Design review of a minibinder against a putative heavy-metal-binding protein

The binder covered a surface made mostly of β-strands on a putative heavy-metal-binding protein from Paenibacillaceae. That surface offered hydrophobic side chains, accessible backbone and a pair of basic residues, with a helix and loops at its margins.

Target sequence: MALFGKKEKQEEVQQELDMLVTTTENIGRPYEVLGLVTAKTRKTIDFDYETTTNELVQRAMRIEADAIVGFKYEISNTGSITDIIAYGTAVKFK

Starting binder, 90 residues: GSEEEELEEEMLELLRGLSPEERLEFADDIEDFMFDQMDLASYQAMKELRANGGESPEEIEEFQKFLEAMTEQMTAFMQMLDRMVEAASQ

Here is the predicted structure of the unmutated complex.
Amino acid sequence: MALFGKKEKQEEVQQELDMLVTTTENIGRPYEVLGLVTAKTRKTIDFDYETTTNELVQRAMRIEADAIVGFKYEISNTGSITDIIAYGTAVKFK
Amino acid sequence: GSEEEELEEEMLELLRGLSPEERLEFADDIEDFMFDQMDLASYQAMKELRANGGESPEEIEEFQKFLEAMTEQMTAFMQMLDRMVEAASQ
């Protein structure tokens, strides 16, 4: 019932996702590629690129990435439907 | 082909049986799932490439081109599904 992660709720908004996300491929240090990461969110009245980027970072953290390089996002409009897609390459520092 | 047209018609019939809100949610859920599966597949493919000793710059570059193509195809799938939701709403 009440159940669950008590202190975590109090910190949910304040925790910073502290990962390097860059549009460039060259970050001045060697790395190995882990794979593609993507995130797709449905745009609401309150347009928020940060939500999409935070989801992307969460997915990169799932595979223990150190950074996302080559970051891009696209907006897709189909009739009344708008989606935000963020993606990049998850990497691990050597 | 005609098999693809039959699947689209079946999907449209299913969508028309949903409320407008349910259609949007259905498409959103499928799209989220497919993007997530693409991410996991890319991770497994890279692990396999590395396990086979294939980390040359040329192999990584080919892999990156493959990932870009996958993203383009998934975006096209998403747009097709969104179009079907719009069509079912008429």
């Amino acid at each position: 019932m009440a159940l669950f992660g008590k202190k975590e709720k109090q910190e949910e908004v304040q925790q910073e996702l502290d990962m390097l996300v860059t549009t460039t491929e060259n970050i001045g240090r060697p790395y190995e590629v882990l794979g593609l990461v993507t995130a797709k969110t449905r745009k609401t009245i309150d347009f928020d690129y940060e939500t999409t980027t935070n989801e992307l970072v969460q997915r990169a953290m799932r595979i223990e990435a150190d950074a996302i390089v080559g970051f891009k996002y696209e907006i897709s409009n189909t009739g009344s439907i708008t989606d935000i897609i963020a993606y990049g390459t998850a990497v691990k520092f050597k | 082909g005609s098999e693809e047209e039959e699947l689209e018609e079946e999907m449209l019939e299913l969508l028309r049986g949903l409320s407008p809100e349910e259609r949007l949610e259905f498409a959103d859920d499928i799209e989220d799932f497919m993007f997530d599966q693409m991410d996991l597949a890319s991770y497994q493919a890279m692990k396999e490439l590395r396990a086979n000793g294939g980390e040359s710059p040329e192999e990584i570059e080919e892999f990156q081109k493959f990932l870009e193509a996958m993203t383009e195809q998934m975006t096209a799938f998403m747009q097709m599904l969104d179009r079907m939701v719009e069509a079912a709403s008429q």

The binder's second helix ran along the target from Glu32 to Arg42, while its third lay over target Ile81, Ile85 and Tyr87. All structures and changes in binding described here were computed, and none was checked by experiment.

1. Following Ser42Gln, the complex was predicted to be far less stable than with the starting design, which remained the running best. In the binder's second helix, Ser42 had rested against target Leu36 and hydrogen-bonded to its backbone. The variant could not be placed reliably, but glutamine was plausibly too long for so close an approach.

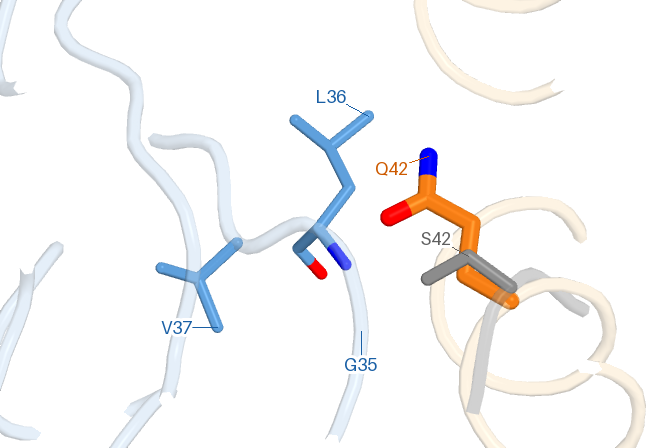
Ser42Gln laid onto the earlier design's pose, with the old side chain gray, the new one orange and target Gly35, Leu36 and Val37 blue. The close-ups each come from a single predicted structure, whose polar contacts are dashed; only those that persist from model to model count as bonds in the text.

2. According to the prediction, Met78Tyr made the binder much worse at holding the target. From the third helix, methionine had touched target Lys40, Asp83 and Ile85; tyrosine exchanged Lys40 for Ser76. Binder Asp28 and Leu24 also lost interactions with the target's basic pair, Lys40 and Arg42, suggesting that the rigid ring disturbed its surroundings.

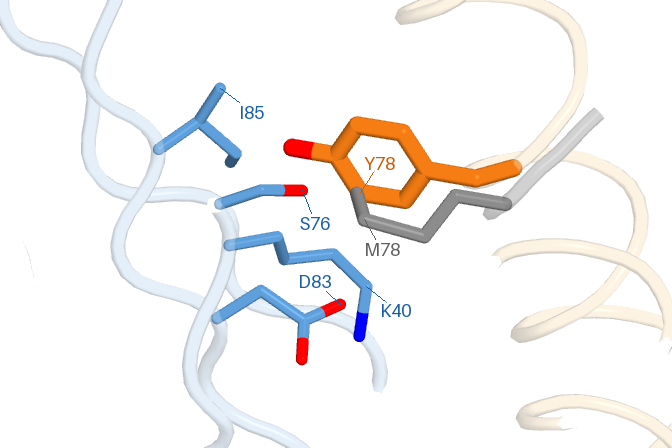
Met78Tyr beside target Lys40, Ser76, Asp83 and Ile85.

3. Had the binder taken on Gln79Glu, the expected result would have been essentially no change in binding. Both of these similarly shaped side chains hydrogen-bonded from the third helix to target Ser76, so the added charge seemed to matter little. The edit was not kept.

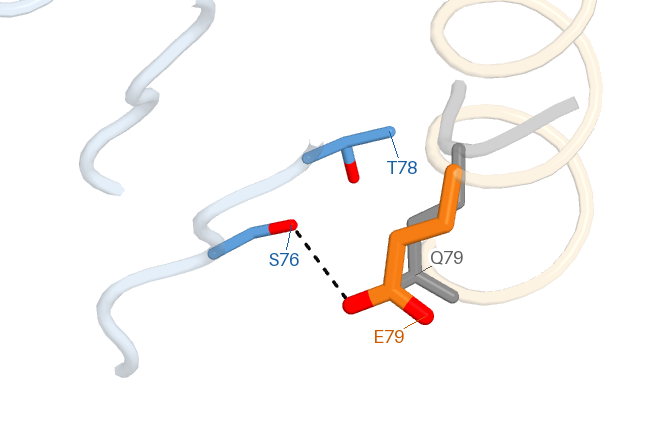
Gln79Glu beside target Ser76 and Thr78.

4. After Asp36Ile, Thr75Arg and Glu86Leu, the modelled complex was far less stable. Binder Asp36 had formed salt bridges with target Arg59 and Arg62, binder Glu86 had hydrogen-bonded to target Ser80, and binder Thr75 had only grazed target Glu74. Hydrophobic replacements could not supply those polar bonds, but with no dependable structure the cause stayed uncertain.

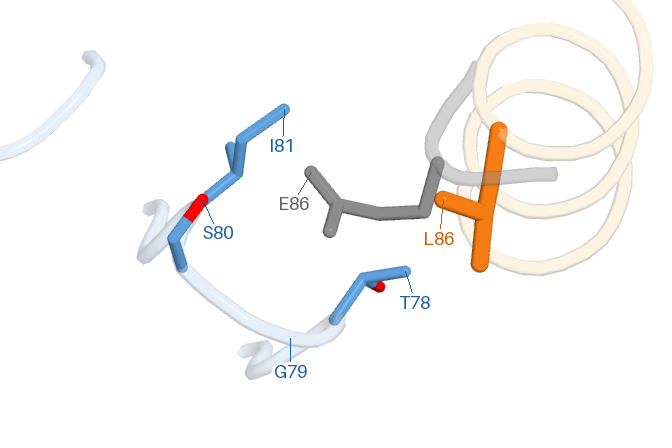
Glu86Leu beside target Thr78, Gly79, Ser80 and Ile81.

5. Leu24Met, Asp39Tyr and Glu55Gln were predicted to leave the binder with a much weaker hold. Binder Asp39 had hydrogen-bonded to both backbone and side chain of target Thr38, whereas tyrosine lay against target Ile63. Binder Met24 still reached target Ile81, and binder Gln55 gained a backbone bond to target Val33. Losing the Thr38 bonds was a likely cost, though it was not tested alone.

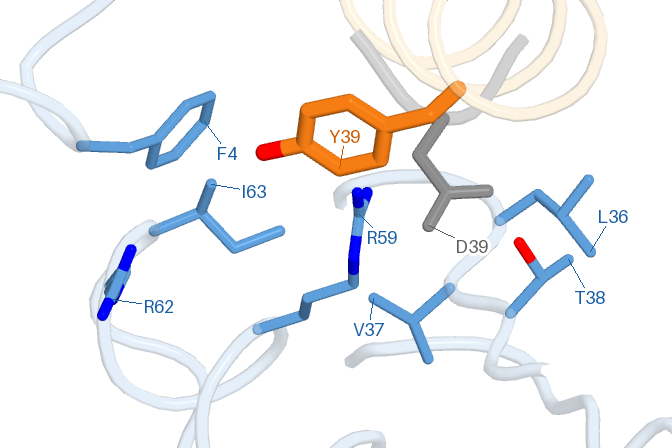
Asp39Tyr with target Val37, Thr38, Arg59 and Ile63.

6. With Met78Ala, the computed result was about the same binding, and the starting design stayed. Alanine gave up the packing on target Lys40 and Ile85, while binder Thr75 picked up contact with Ile85 and binder Asp28 paired with target Arg42. The position apparently tolerated lost bulk better than an aromatic ring.

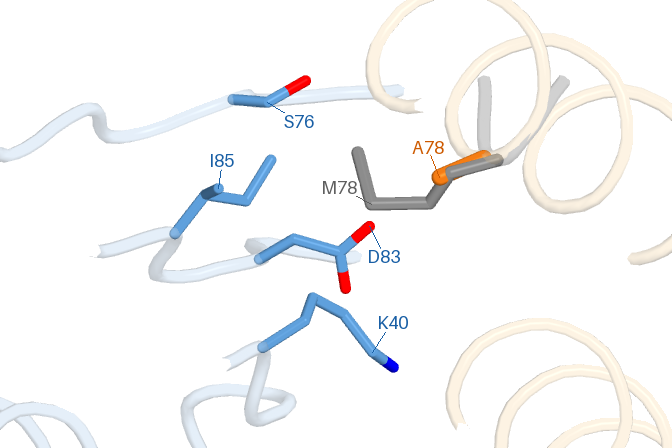
Met78Ala beside target Lys40, Ser76, Asp83 and Ile85.

7. Following Asp28Ser, Glu31Thr and Asp39Glu, the predicted complex was less stable. Binder Ser28 and Thr31 still touched target Lys40, but these positions no longer made salt bridges to the basic pair. Binder Glu39 kept the bonds to target Thr38 and added a salt bridge to target Arg59. The lost charge pairing may have outweighed that addition.

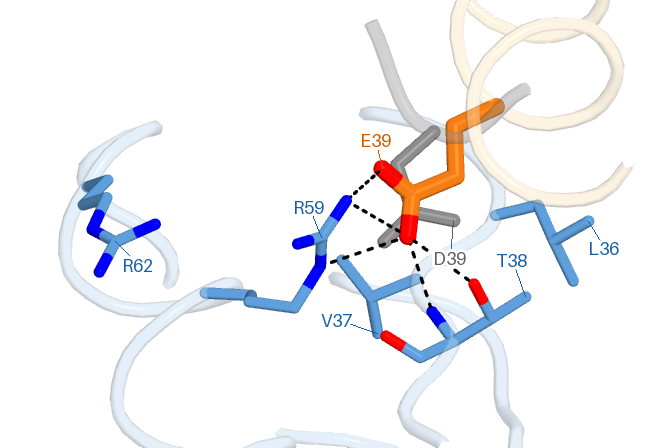
Asp39Glu with target Val37, Thr38, Arg59 and Arg62.

8. By the prediction, Asp28Tyr, Thr75Asp and Asp82Ser made the binder far worse at holding the target. Binder Asp28 and Asp82 had paired with target Lys40 and Arg42 respectively, and binder position 75 lay near target Glu74. No reliable arrangement emerged, perhaps because acids were removed beside bases and added beside another acid.

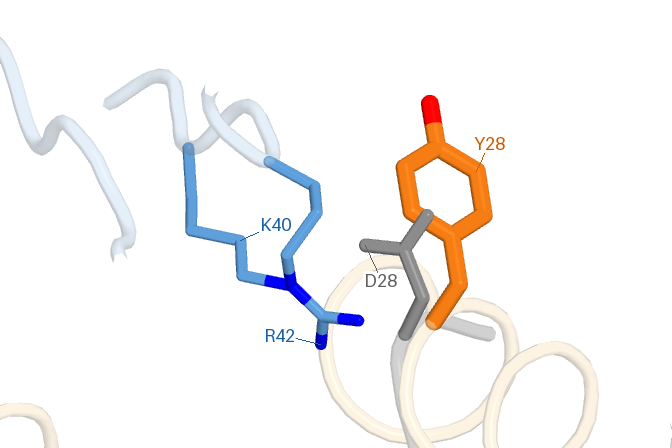
Asp28Tyr laid onto the earlier design's pose, with target Lys40 and Arg42.

9. Adopting Ala27Glu, Arg50Leu and Leu67Asn would have meant a large loss of predicted binding. Binder Arg50 had bonded to the backbone of target Val33, binder Leu67 had covered target Leu36, and binder Ala27 had hardly reached target Arg42. The new contacts were uncertain, but a leucine side chain could not donate that bond, and asparagine was a poor hydrophobic substitute.

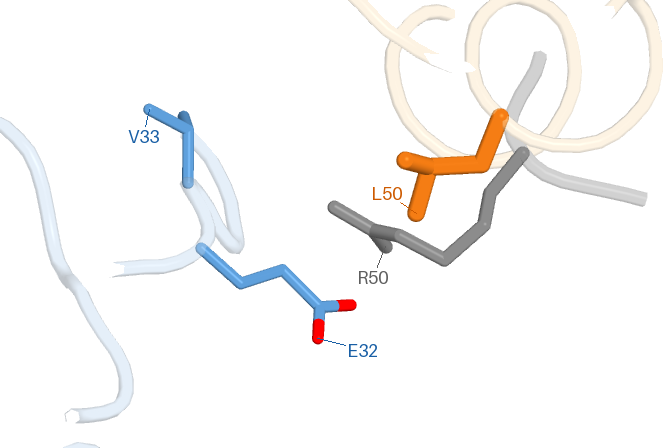
Arg50Leu beside target Glu32 and Val33.

10. With Phe35Leu, Met78Gln and Glu86Lys, the computed complex was far less stable. Binder Phe35 and Met78 had both pressed against target Lys40 and Ile85, and binder Glu86 had met the target loop at Gly79 and Ser80. Thinning the hydrophobic cluster or reversing the charge could have been responsible; there was no trustworthy pose to examine.

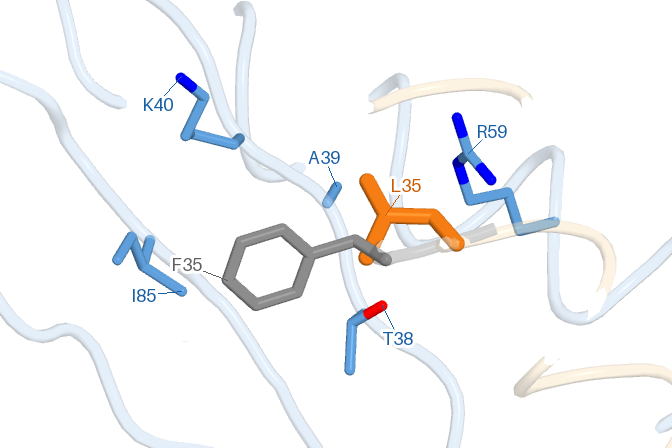
Phe35Leu with target Thr38, Lys40 and Ile85.

11. Leu24Ala was predicted to make the binder worse at holding the target. The second-helix leucine had contacted target Ile81 and made a backbone hydrogen bond to target Arg42, which alanine only brushed. Binder Val85 also lost contact with Ile81, suggesting that leucine supported a small hydrophobic cluster.

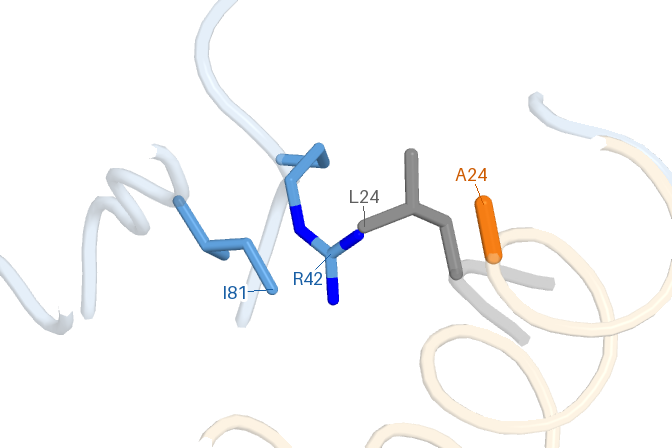
Leu24Ala beside target Arg42 and Ile81.

12. Had the binder taken on Arg50Phe, a large loss of binding would have been expected. Phenylalanine touched target Val33 but lacked arginine's hydrogen bond to that backbone and its contact with target Glu32. This end of the second helix seemed to need a polar, positively charged group.

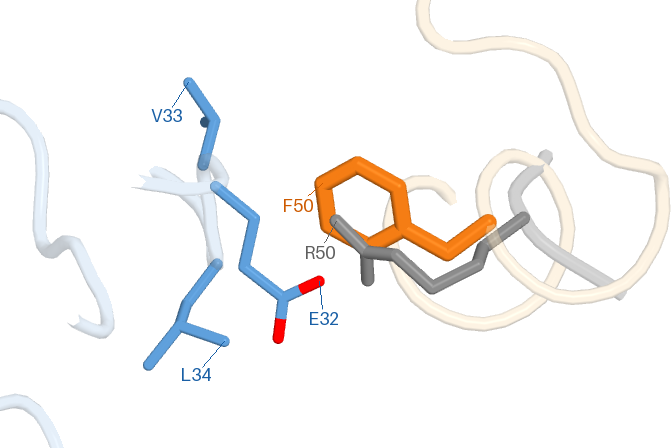
Arg50Phe beside target Glu32, Val33 and Leu34.

13. Following Met46Ala, the complex was predicted to be more stable, and this variant became the running best. Alanine retained the contacts with target Val33 and Leu34, and its small size may have let the second helix settle more comfortably. Binder Tyr43 gained a bond to the backbone of target Leu36, and binder Glu55 paired with target Lys94, although each contact had appeared before in a variant that brought no gain.

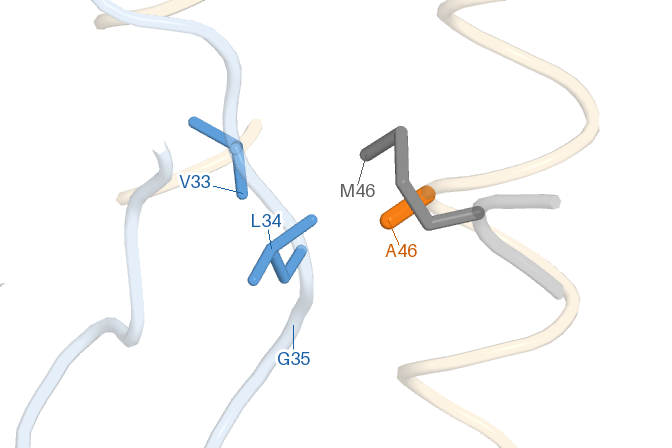
Met46Ala beside target Val33, Leu34 and Gly35.

14. According to the prediction, adding Asp32Asn, Tyr43Ile and Gln64Arg improved the binder's hold, and all three joined Met46Ala in the running best. Binder Asn32 replaced a salt bridge to target Lys40 with a hydrogen bond. Binder Ile43 kept target Ile63 but lost Gly35 and Leu36, while binder Arg64 lay on target Glu25 and Thr89 as glutamine had. These contacts did not explain the gain, and no single edit could be credited.

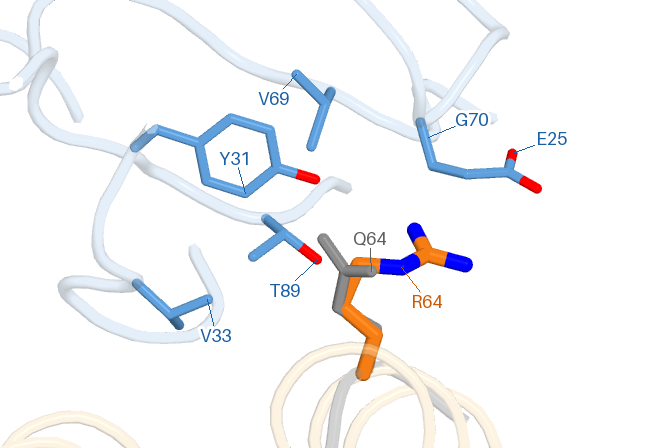
Gln64Arg with target Glu25, Tyr31 and Thr89.

15. With Glu22Gln, Asp28Asn and Asp39Glu, the expected result was a large loss of binding against the new running best. Binder position 22 had no lasting target contact in either form. Binder Asn28 offered hydrogen bonds in place of a salt bridge, and binder Glu31 lost its pairing with target Arg42. Binder Glu39 reached target Arg59 and still bonded to target Thr38, but no longer packed against it, possibly because of its extra length.

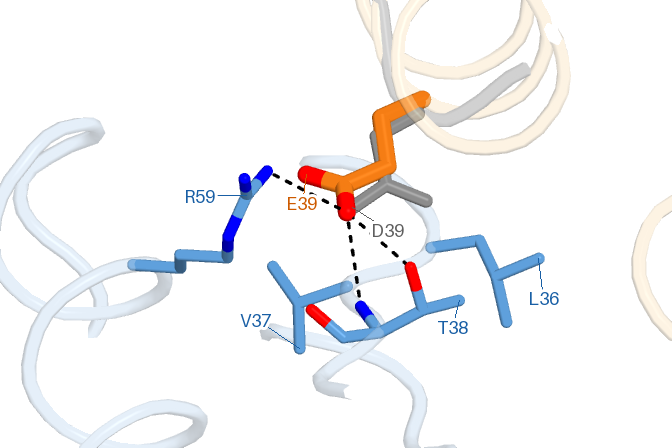
Asp39Glu with target Leu36, Val37, Thr38 and Arg59.

16. After Ala46Leu, the modelled complex was less stable, so alanine stayed. Leucine touched the same target residues, Val33 and Leu34, but amid other shifts binder Phe63 left Val33 and binder Glu55 left target Lys94. Since alanine had also outperformed methionine, the position appeared to favor a small side chain.

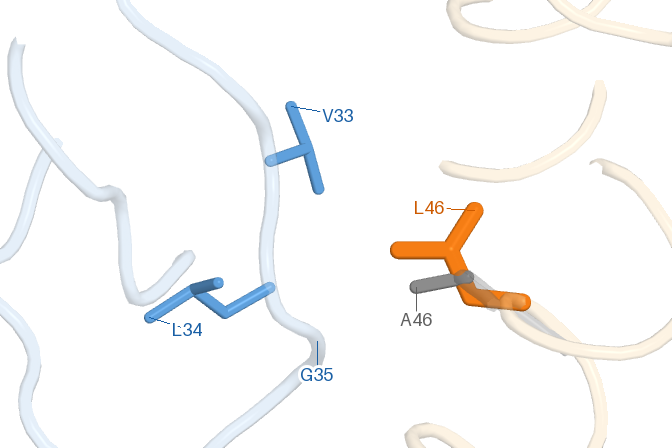
Ala46Leu beside target Val33, Leu34 and Gly35.

17. Ala27Glu, Ser42Val and Asp82Tyr made the binder's predicted hold far worse. The variant had no credible placement on the target. Valine lacked the hydroxyl with which binder Ser42 could bond to target Leu36, and tyrosine could not reproduce binder Asp82's salt bridge to target Arg42. Either might have mattered, as might the glutamate, which variant 9 also carried.

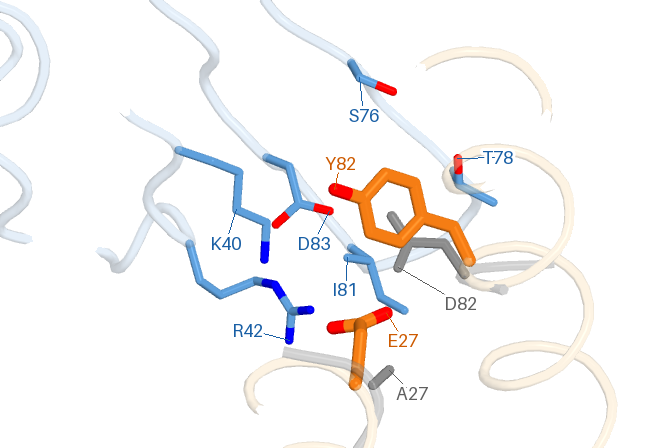
Asp82Tyr and Ala27Glu laid onto the earlier design's pose, with target Lys40, Arg42, Thr78, Ile81 and Asp83.

18. Had the binder taken on Asp28Asn alone, predicted binding would have been about the same, and the edit was not kept. Asparagine hydrogen-bonded to target Lys40 and still lay against target Arg42, so this charge seemed dispensable. That pointed to Asp39Glu, or the combination of edits, as the likelier problem in variant 15.

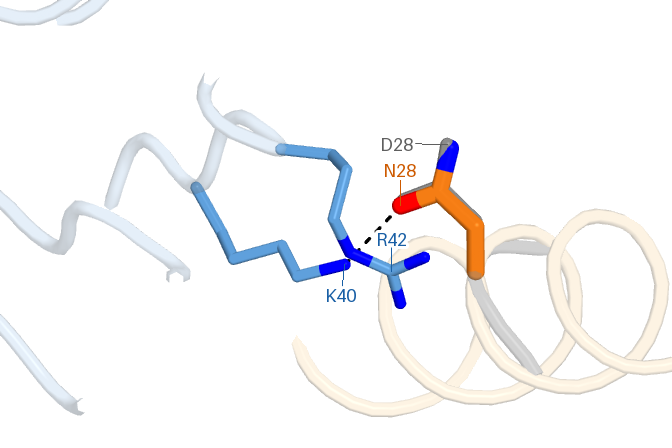
Asp28Asn beside target Lys40 and Arg42.

19. Following Glu68Arg, the computed complex was about equally stable, leaving the running best unchanged. This third-helix position traded a salt bridge with target Lys72 for one with target Glu25. Having a partner available for either charge probably made the reversal neutral.

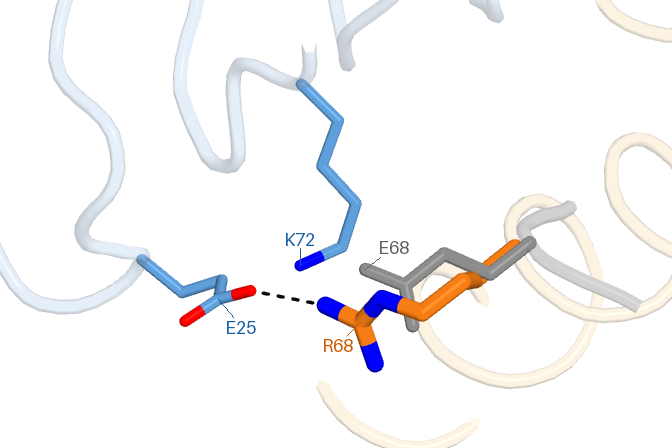
Glu68Arg with target Glu25 and Lys72.

The best design overall was variant 14, which carried Asp32Asn, Tyr43Ile, Met46Ala and Gln64Arg. It was predicted to bind better than the start, with a confidently modelled interface.

Final sequence: GSEEEELEEEMLELLRGLSPEERLEFADDIENFMFDQMDLASIQAAKELRANGGESPEEIEEFRKFLEAMTEQMTAFMQMLDRMVEAASQ

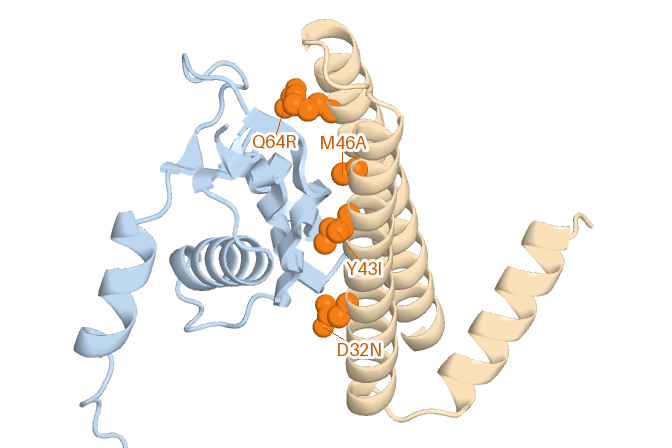
The whole final complex, with the target pale blue, the binder pale orange and the side chains that differ from the start as orange spheres.

The predictions favored a binder that hydrogen-bonded to the target's backbone at Val33, Leu36 and Thr38, using binder Arg50, Ser42 and Asp39 respectively, with a small alanine at binder position 46. Single edits supported the choices at 42, 46 and 50, while the case for Asp39 rested on combined edits. Hydrophobic cover also appeared useful, most clearly from binder Leu24 on target Ile81, and less directly from binder Phe35 on target Ile85 and binder Leu67 on target Leu36.

Around target Lys40 and Arg42, the favored designs kept binder Glu31 and Asp82, though binder positions 28 and 32 accepted asparagine. The binder also tolerated arginine at 68, alanine at 78 and glutamate at 79. The predictions argued against enlarging binder positions 42 or 46, placing aromatic rings at 50 or 78, trimming Leu24, or removing several of the acids facing the target's basic pair at once.